# Side-chain recognition between a minibinder and a Bradyrhizobium transposase

A helical surface that mixes hydrocarbon with charge poses a double problem for a binder. Nonpolar groups must be covered closely enough to exclude water, while the polar groups beside them must find partners or stay solvated. The target here, a transposase from Bradyrhizobium or possibly one domain of it, offers such a surface, with leucine, isoleucine and tyrosine lying among arginines and aspartates.

Target sequence: MPNAIELIVNGYVRLNDRAALDDLRMQRRKLAVDLKARTGFDCRATLQEIEEDIIVIEIGLAQLDGAATT

Starting minibinder, 93 residues: SRKELNEIKEEVIKALQVIAEETDDPELKKLAEKAVKLAKEFDGSNPDEFIKKFEMLQKEFKATVKESSPHAFNFAAAIRLMIAIVKEMKKLN

The predicted pose of the binder on its target:
Amino acid sequence: MPNAIELIVNGYVRLNDRAALDDLRMQRRKLAVDLKARTGFDCRATLQEIEEDIIVIEIGLAQLDGAATT
Amino acid sequence: SRKELNEIKEEVIKALQVIAEETDDPELKKLAEKAVKLAKEFDGSNPDEFIKKFEMLQKEFKATVKESSPHAFNFAAAIRLMIAIVKEMKKLN
């Protein structure tokens, strides 16, 4: 069952909108940095969710490149 | 293509429904449900009007949803995507 981020990323890939995917990734990266900077307690579960979302976005960016083969 | 844009629209509706079902924030739930209803009513005949309605939802979201969360980020991304879809549909007509 796809989650919301997978559906959204697939939509941007099909629209060929790289700028939107870059923005989504930046938003998540910023939140992860903020959480790591505020550490004094365990954020592992929250950081894992954010990192999983970033992976989905990065897969979408690779699909947009179309020729992400080496 | 027109078929592909409609498929993407249906997936965005599903994403908004997931957000509405999973969020603990009653304001985000209301916004997501409203967005689903608007998206289902859109048949391509008034794209500029729908873009304005979705842009108003973005503004209401920013004014009412204070917590940064995956659901909130996903809602914002979904609305932006819906606007992009309608703009592309407008080009095909």
């Amino acid at each position: 069952m796809p989650n919301a981020i997978e559906l959204i990323v697939n939509g941007y890939v099909r629209l060929n909108d790289r700028a939107a995917l870059d923005d989504l990734r930046m938003q998540r990266r910023k939140l992860a940095v903020d959480l790591k900077a505020r550490t004094g307690f365990d954020c592992r579960a929250t950081l894992q969710e954010i990192e999983e979302d970033i992976i989905v976005i990065e897969i979408g960016l690779a699909q947009l490149d179309g020729a992400a083969t080496t | 293509s027109r078929k592909e844009l409609n498929e993407i629209k249906e997936e965005v509706i599903k994403a908004l429904q997931v957000i509405a079902e999973e969020t603990d924030d009653p304001e985000l739930k209301k916004l997501a449900e409203k967005a689903v209803k608007l998206a289902k009513e859109f048949d391509g005949s008034n794209p500029d009007e729908f873009i304005k309605k979705f842009e108003m939802l973005q503004k209401e979201f920013k004014a009412t949803v204070k917590e940064s969360s995956p659901h909130a980020f996903n809602f914002a991304a979904a609305i932006r995507l819906m606007i992009a879809i309608v703009k592309e549909m407008k080009k095909l007509n």

Nothing here is measured in a laboratory: both the structures and the effects of mutations are computed predictions.

The starting binder meets the target through helices 1 and 4. Helix 1 lies against target A4, L7, I8, G11, R14 and L15. Helix 4 shares part of that patch and extends over target Y12, A20, D23, L24, Q27, R28 and L31. Each candidate is made from the incumbent, the best design so far, and compared with it. Its mutations carry forward only if it becomes the new incumbent.

1. F73W, in binder helix 4, leaves predicted binding essentially unchanged. The phenylalanine rests against target Q27, R28 and L31. The larger indole keeps R28 and L31 but gives up Q27 and reaches target I50. One contact seems to be exchanged for another of similar worth, and the starting design remains the incumbent.

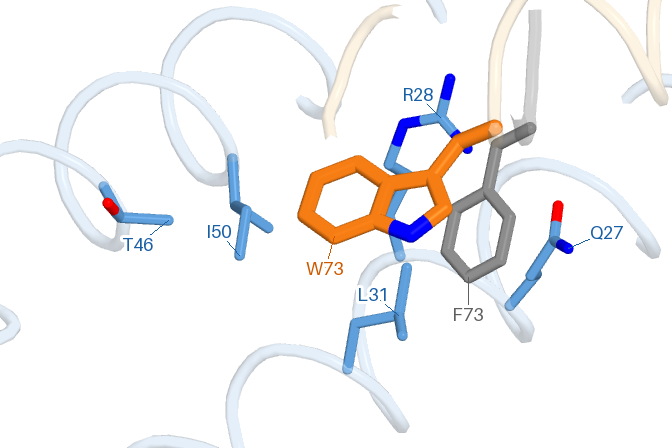
F73W, with the old side chain in gray, the new one in orange, and target Q27, R28, L31 and I50 in blue. Throughout, dashed lines are the polar contacts of just the one model drawn; some don't hold up in repeat predictions, and the text doesn't count them.

2. The candidate carrying L81W, also in helix 4, scores below the incumbent. Leucine sits among target I8, G11, Y12 and L15, with a backbone hydrogen bond to Y12. Tryptophan keeps that bond but trades target L15 for L7. Elsewhere, binder E4 loses its salt bridge to target R14, and binder E11 and A78 lose contact with target L7 and I8, respectively. The bulky ring probably disturbs the seating of both helices.

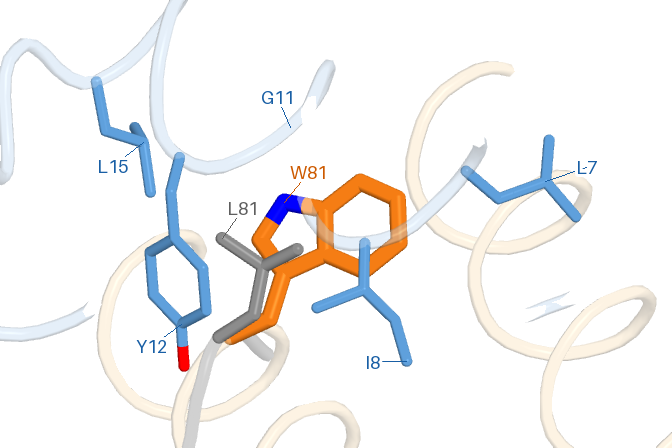
L81W among target L7, I8, G11, Y12 and L15.

3. With R80N and L81F together, predicted binding is sharply reduced. In the incumbent, R80 touches target A20 and forms a salt bridge with D23, while L81 occupies the nonpolar patch beside target Y12. The candidate cannot be placed reliably on the target, so its new contacts are unknown. Loss of the charge, crowding by the rigid ring or both may be responsible.

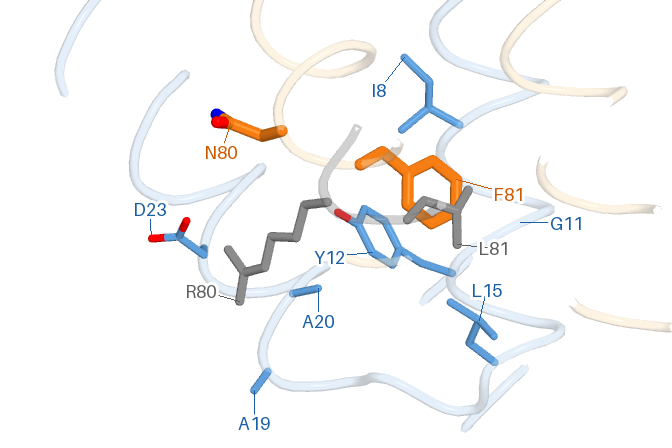
R80N and L81F, with target I8, Y12, L15, A20 and D23.

4. E7A, in helix 1, scores level with the incumbent. The glutamate forms a salt bridge with target R14, which alanine only grazes. Exposed ion pairs often yield little net energy because water already solvates both charges well, and here binder E4 offers the same arginine another partner. Either point could explain the tolerance.

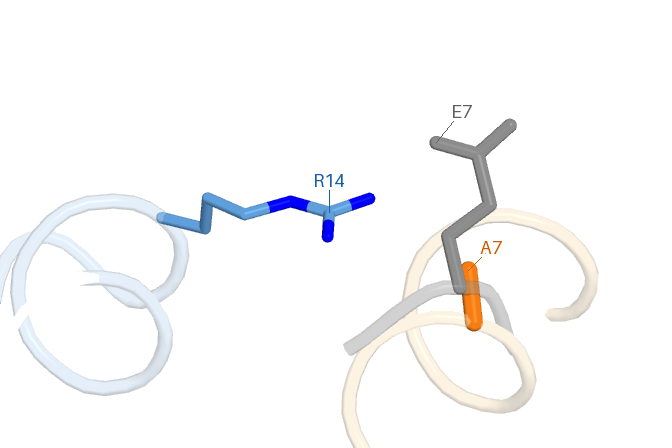
E7A beside target R14.

5. Q17E adds a negative charge to helix 1, and computed binding holds steady. Neither the amide nor the carboxylate makes a lasting contact with the target, as expected of a position outside the interface. Binder S68, in a loop, gains a contact with target L31, but with no evident benefit.

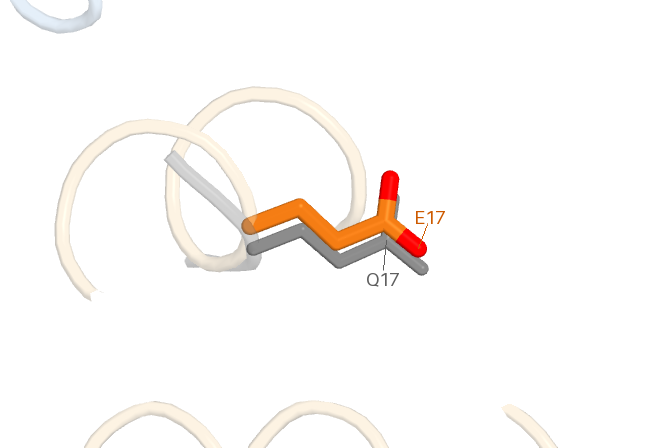
Q17E, with no target residue near enough to be drawn.

6. After R80P in helix 4, the modelled interaction is about as strong as before. The salt bridge to target D23 and the contact with A20 disappear, and proline merely brushes target Y12. Proline also lacks the amide hydrogen that a helix normally uses, which makes the tolerance notable. The arginine appears dispensable, so loss of its charge alone is an unlikely explanation for candidate 3.

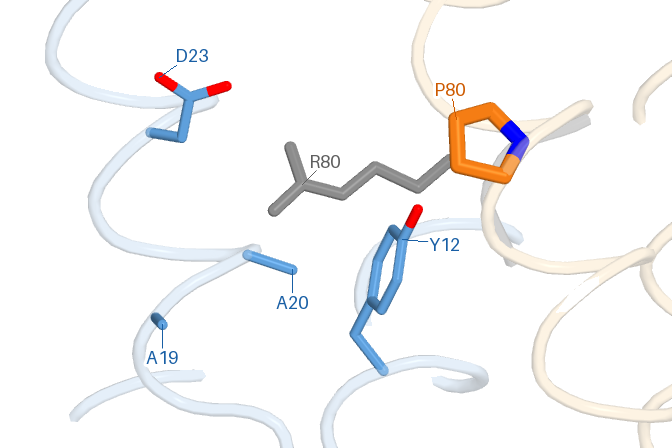
R80P near target Y12, A19, A20 and D23.

7. E4I in helix 1 and L81A in helix 4 together leave predicted binding unchanged. Isoleucine cannot keep the salt bridge to target R14. Alanine retains the contact and backbone hydrogen bond with target Y12 but no longer reaches I8, G11 or L15, and binder E11 leaves target L7. New contacts may compensate: binder V18 meets target M1, N74 meets target I5, and I85 covers target L15.

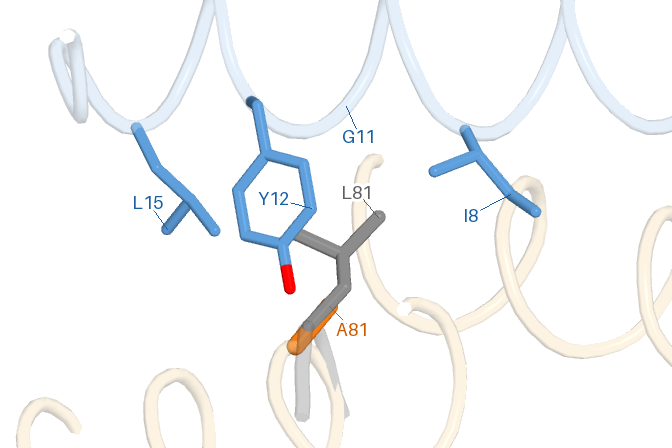
L81A facing target I8, G11, Y12 and L15.

8. The A15K candidate, altered in helix 1, is predicted to bind far more weakly. The alanine methyl group nestles among target A4, L7 and I8. No dependable binding arrangement emerges for the lysine variant, so the explanation rests on the old contacts: a long, charged side chain probably finds neither room nor solvation in this close nonpolar junction.

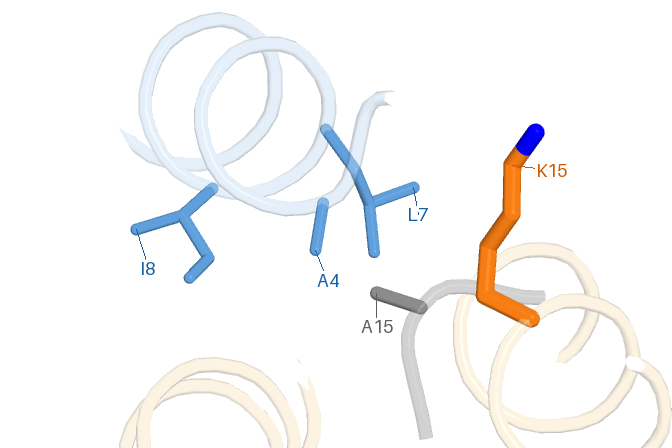
A15K against target A4, L7 and I8.

9. With V18I, about a turn farther along helix 1, computed binding goes up. Valine touches only target A4, whereas isoleucine touches both A4 and the neighbouring loop residue N3. The added carbon preserves the branched, nonpolar character of the side chain and plausibly extends the covered surface at the edge of the patch. This candidate becomes the incumbent, and I18 is carried forward.

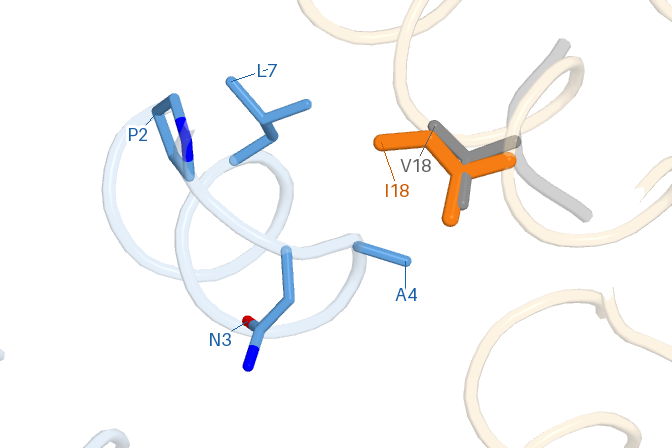
V18I beside target P2, N3, A4 and L7.

10. K14V in helix 1 is paired with A77V in helix 4, and the modelled interaction gets weaker. V14 settles against target L7, which lysine hardly reaches. V77 adds target I8 to the existing L24 contact and backbone hydrogen bond with Y12. Binder E11 also gains polar links to target N10 and R14, and I19 meets target A4. However, binder A15 and N74 both leave target I8, and R80 leaves target A20. V77 may be displacing its neighbours, though the pair does not isolate its effect.

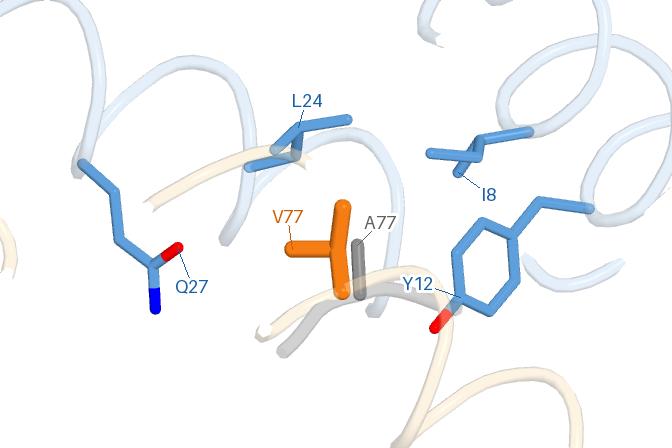
A77V among target I8, Y12, L24 and Q27.

11. L81I makes no appreciable difference to predicted binding. The isomer still touches target I8, Y12 and L15, but lacks the G11 contact and the backbone hydrogen bond to Y12. Binder A77 gains packing against Y12, while binder I8 leaves target G11 and binder A78 leaves target I8. The patch seems able to absorb this modest rearrangement, and the incumbent keeps its leucine.

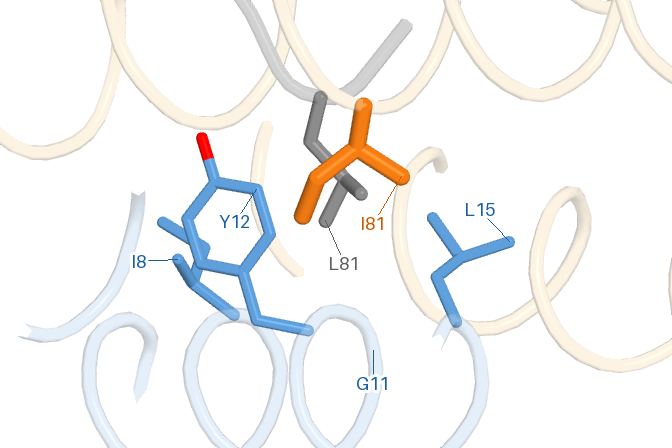
L81I with target I8, G11, Y12 and L15.

12. The candidate combining E11D in helix 1 with S68P in the loop before helix 4 scores above the incumbent. Aspartate touches target L7 just as glutamate does. Proline lies against target L31, which serine only skims. Its ring offers nonpolar surface and restricts the backbone, a plausible source of the gain, but neither mutation is tested alone. Both pass into the new incumbent alongside I18.

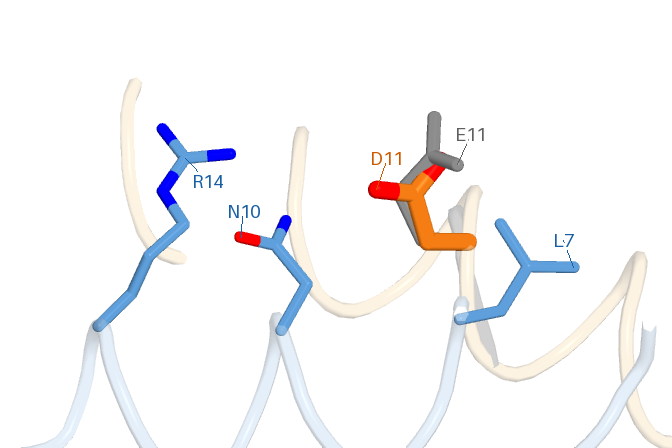
E11D near target L7, N10 and R14.

13. On introducing A15F, computed binding goes down steeply. Phenylalanine keeps target A4 and I8 but loses L7. Binder A78 also leaves target I8, and the distant binder P70 shifts from target E49 to T46 and I50, suggesting that the binder sits differently. Since a charged chain and a nonpolar ring both fare badly at position 15, size is the likely common cause.

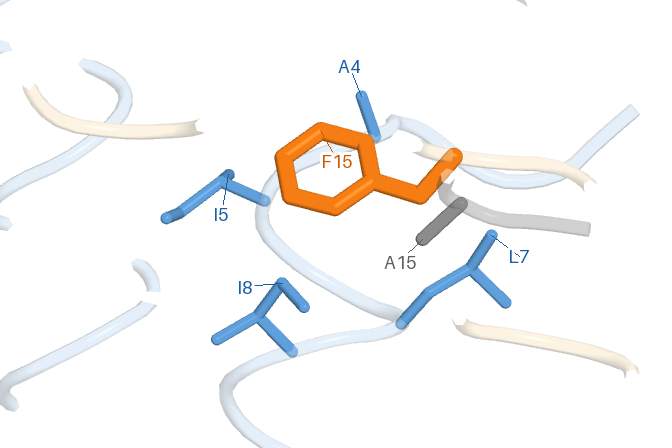
A15F against target A4, I5, L7 and I8.

14. L81E scores on a par with the incumbent. Glutamate loses target I8 but keeps G11, Y12 and L15, along with the backbone hydrogen bond, and binder I85 comes into contact with target L15. Its methylene groups may stand in for part of the leucine while the flexible tip stays near water. Position 81 thus appears more sensitive to aromatic bulk than to polarity.

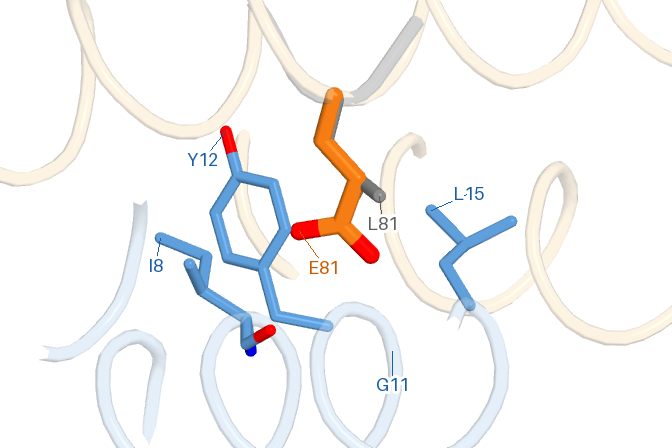
L81E among target I8, G11, Y12 and L15.

15. Predicted binding is unchanged by K14L in helix 1. Leucine makes a definite contact with target L7, where lysine makes only a glancing one, yet the added contact brings no clear reward. Tolerance of a nonpolar residue here hints that A77V is the costlier part of candidate 10, although leucine and valine need not behave alike in a helix.

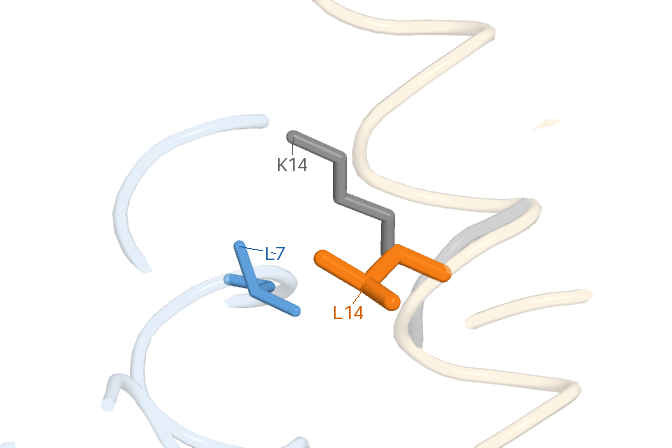
K14L beside target L7.

16. The R80K candidate is predicted to bind about as tightly as the incumbent. Lysine preserves the positive charge but loses the contact with target A20 and the salt bridge with D23, coming only marginally within reach of target Y12 and D23. As with proline at this position, the result suggests that the ion pair contributes little. R80 stays.

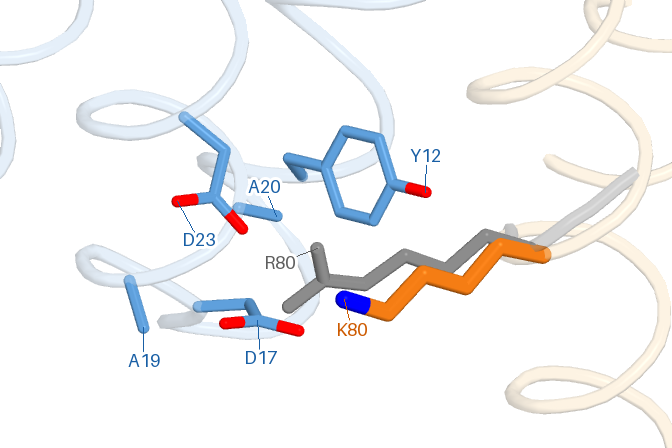
R80K near target Y12, D17, A20 and D23.

17. With F73H, the modelled interaction gets stronger. Histidine retains the contacts with target Q27, R28 and L31 and adds a hydrogen bond to R28. Binder P70 moves from target E49 to L31, and R80 gains a contact with target Y12. A compact ring that both packs and hydrogen-bonds probably suits this partly polar surface better than phenylalanine or tryptophan does. H73 joins the incumbent.

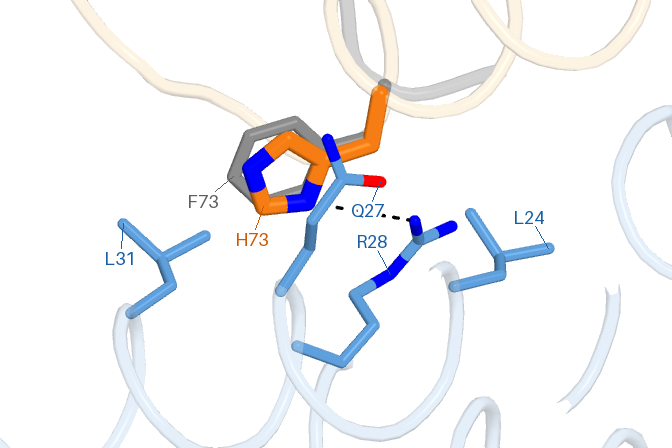
F73H with target L24, Q27, R28 and L31.

18. H73Y and A77V, a turn apart in helix 4, together score far below the incumbent. Tyrosine holds only target L31, giving up Q27, R28 and the hydrogen bond. Valine again adds target I8, while binder R80 loses its contact with target Y12 and a salt bridge to target D17. Two enlarged side chains may keep the helix from seating closely. Both candidates containing A77V lose ground, but its share of the loss cannot be separated out.

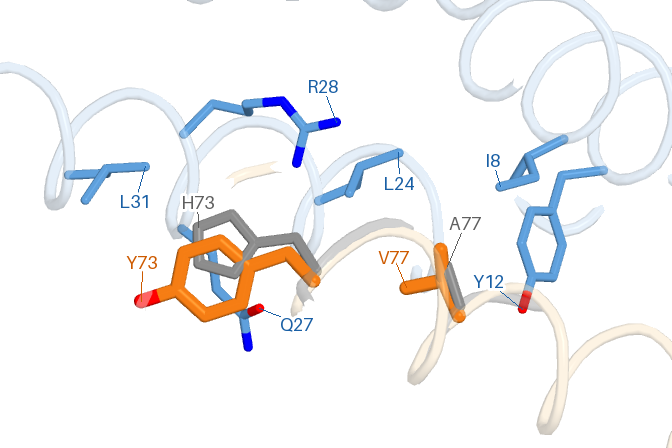
H73Y and A77V, with target I8, Y12, L24, Q27, R28 and L31.

19. A77G reduces predicted binding. Glycine keeps the backbone hydrogen bond to target Y12 but has no methyl group to lay against target L24, and a new contact between binder N74 and target I5 does not make up the difference. Lost packing and the lower helix propensity of glycine could both contribute. The incumbent retains A77.

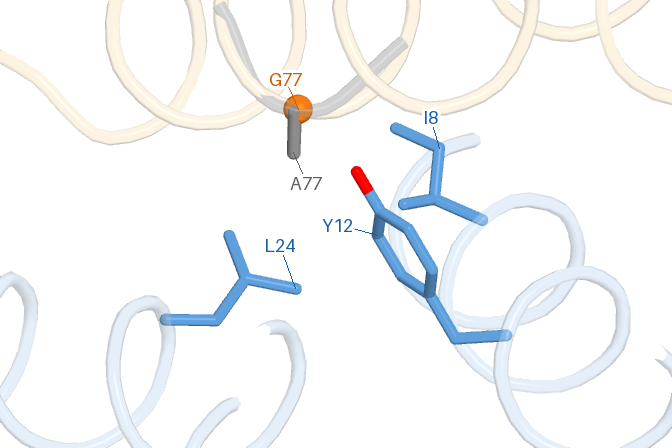
A77G facing target I8, Y12 and L24.

The best design overall is candidate 17, which carries E11D, V18I, S68P and F73H. It is predicted to bind far more tightly than the starting design, and its interface is modelled with confidence.

Final sequence: SRKELNEIKEDVIKALQIIAEETDDPELKKLAEKAVKLAKEFDGSNPDEFIKKFEMLQKEFKATVKEPSPHAHNFAAAIRLMIAIVKEMKKLN

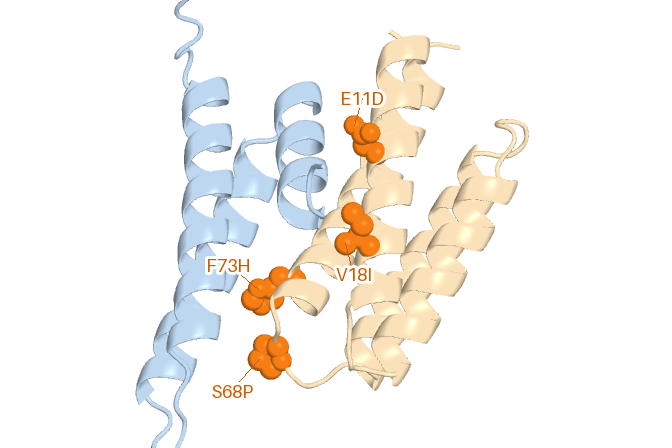
The final complex, with the target in pale blue, the binder in pale orange and the side chains that differ from the start as orange spheres.

The predictions favor a binder that brings small nonpolar side chains close to the target's hydrophobic patch. Binder position 15 calls for alanine against target A4, L7 and I8, and both lysine and phenylalanine are very costly there. Alanine is also preferred at position 77, beside target Y12 and L24, where glycine does worse and valine is suspect on the evidence of paired mutations.

Around this centre, the predictions favor isoleucine at binder position 18, reaching target N3 and A4, and histidine at 73, which joins binder N74 in hydrogen bonding to target R28. Proline at 68, against target L31, and aspartate at 11, against target L7, are favored as a pair.

The salt bridges from binder positions 7 and 80 appear individually expendable, and position 81 accepts leucine, isoleucine or even glutamate. The main thing to avoid, according to the predictions, is excess bulk where the helices meet the target: large residues at 15, tryptophan and possibly phenylalanine at 81, and the combination of tyrosine at 73 with valine at 77.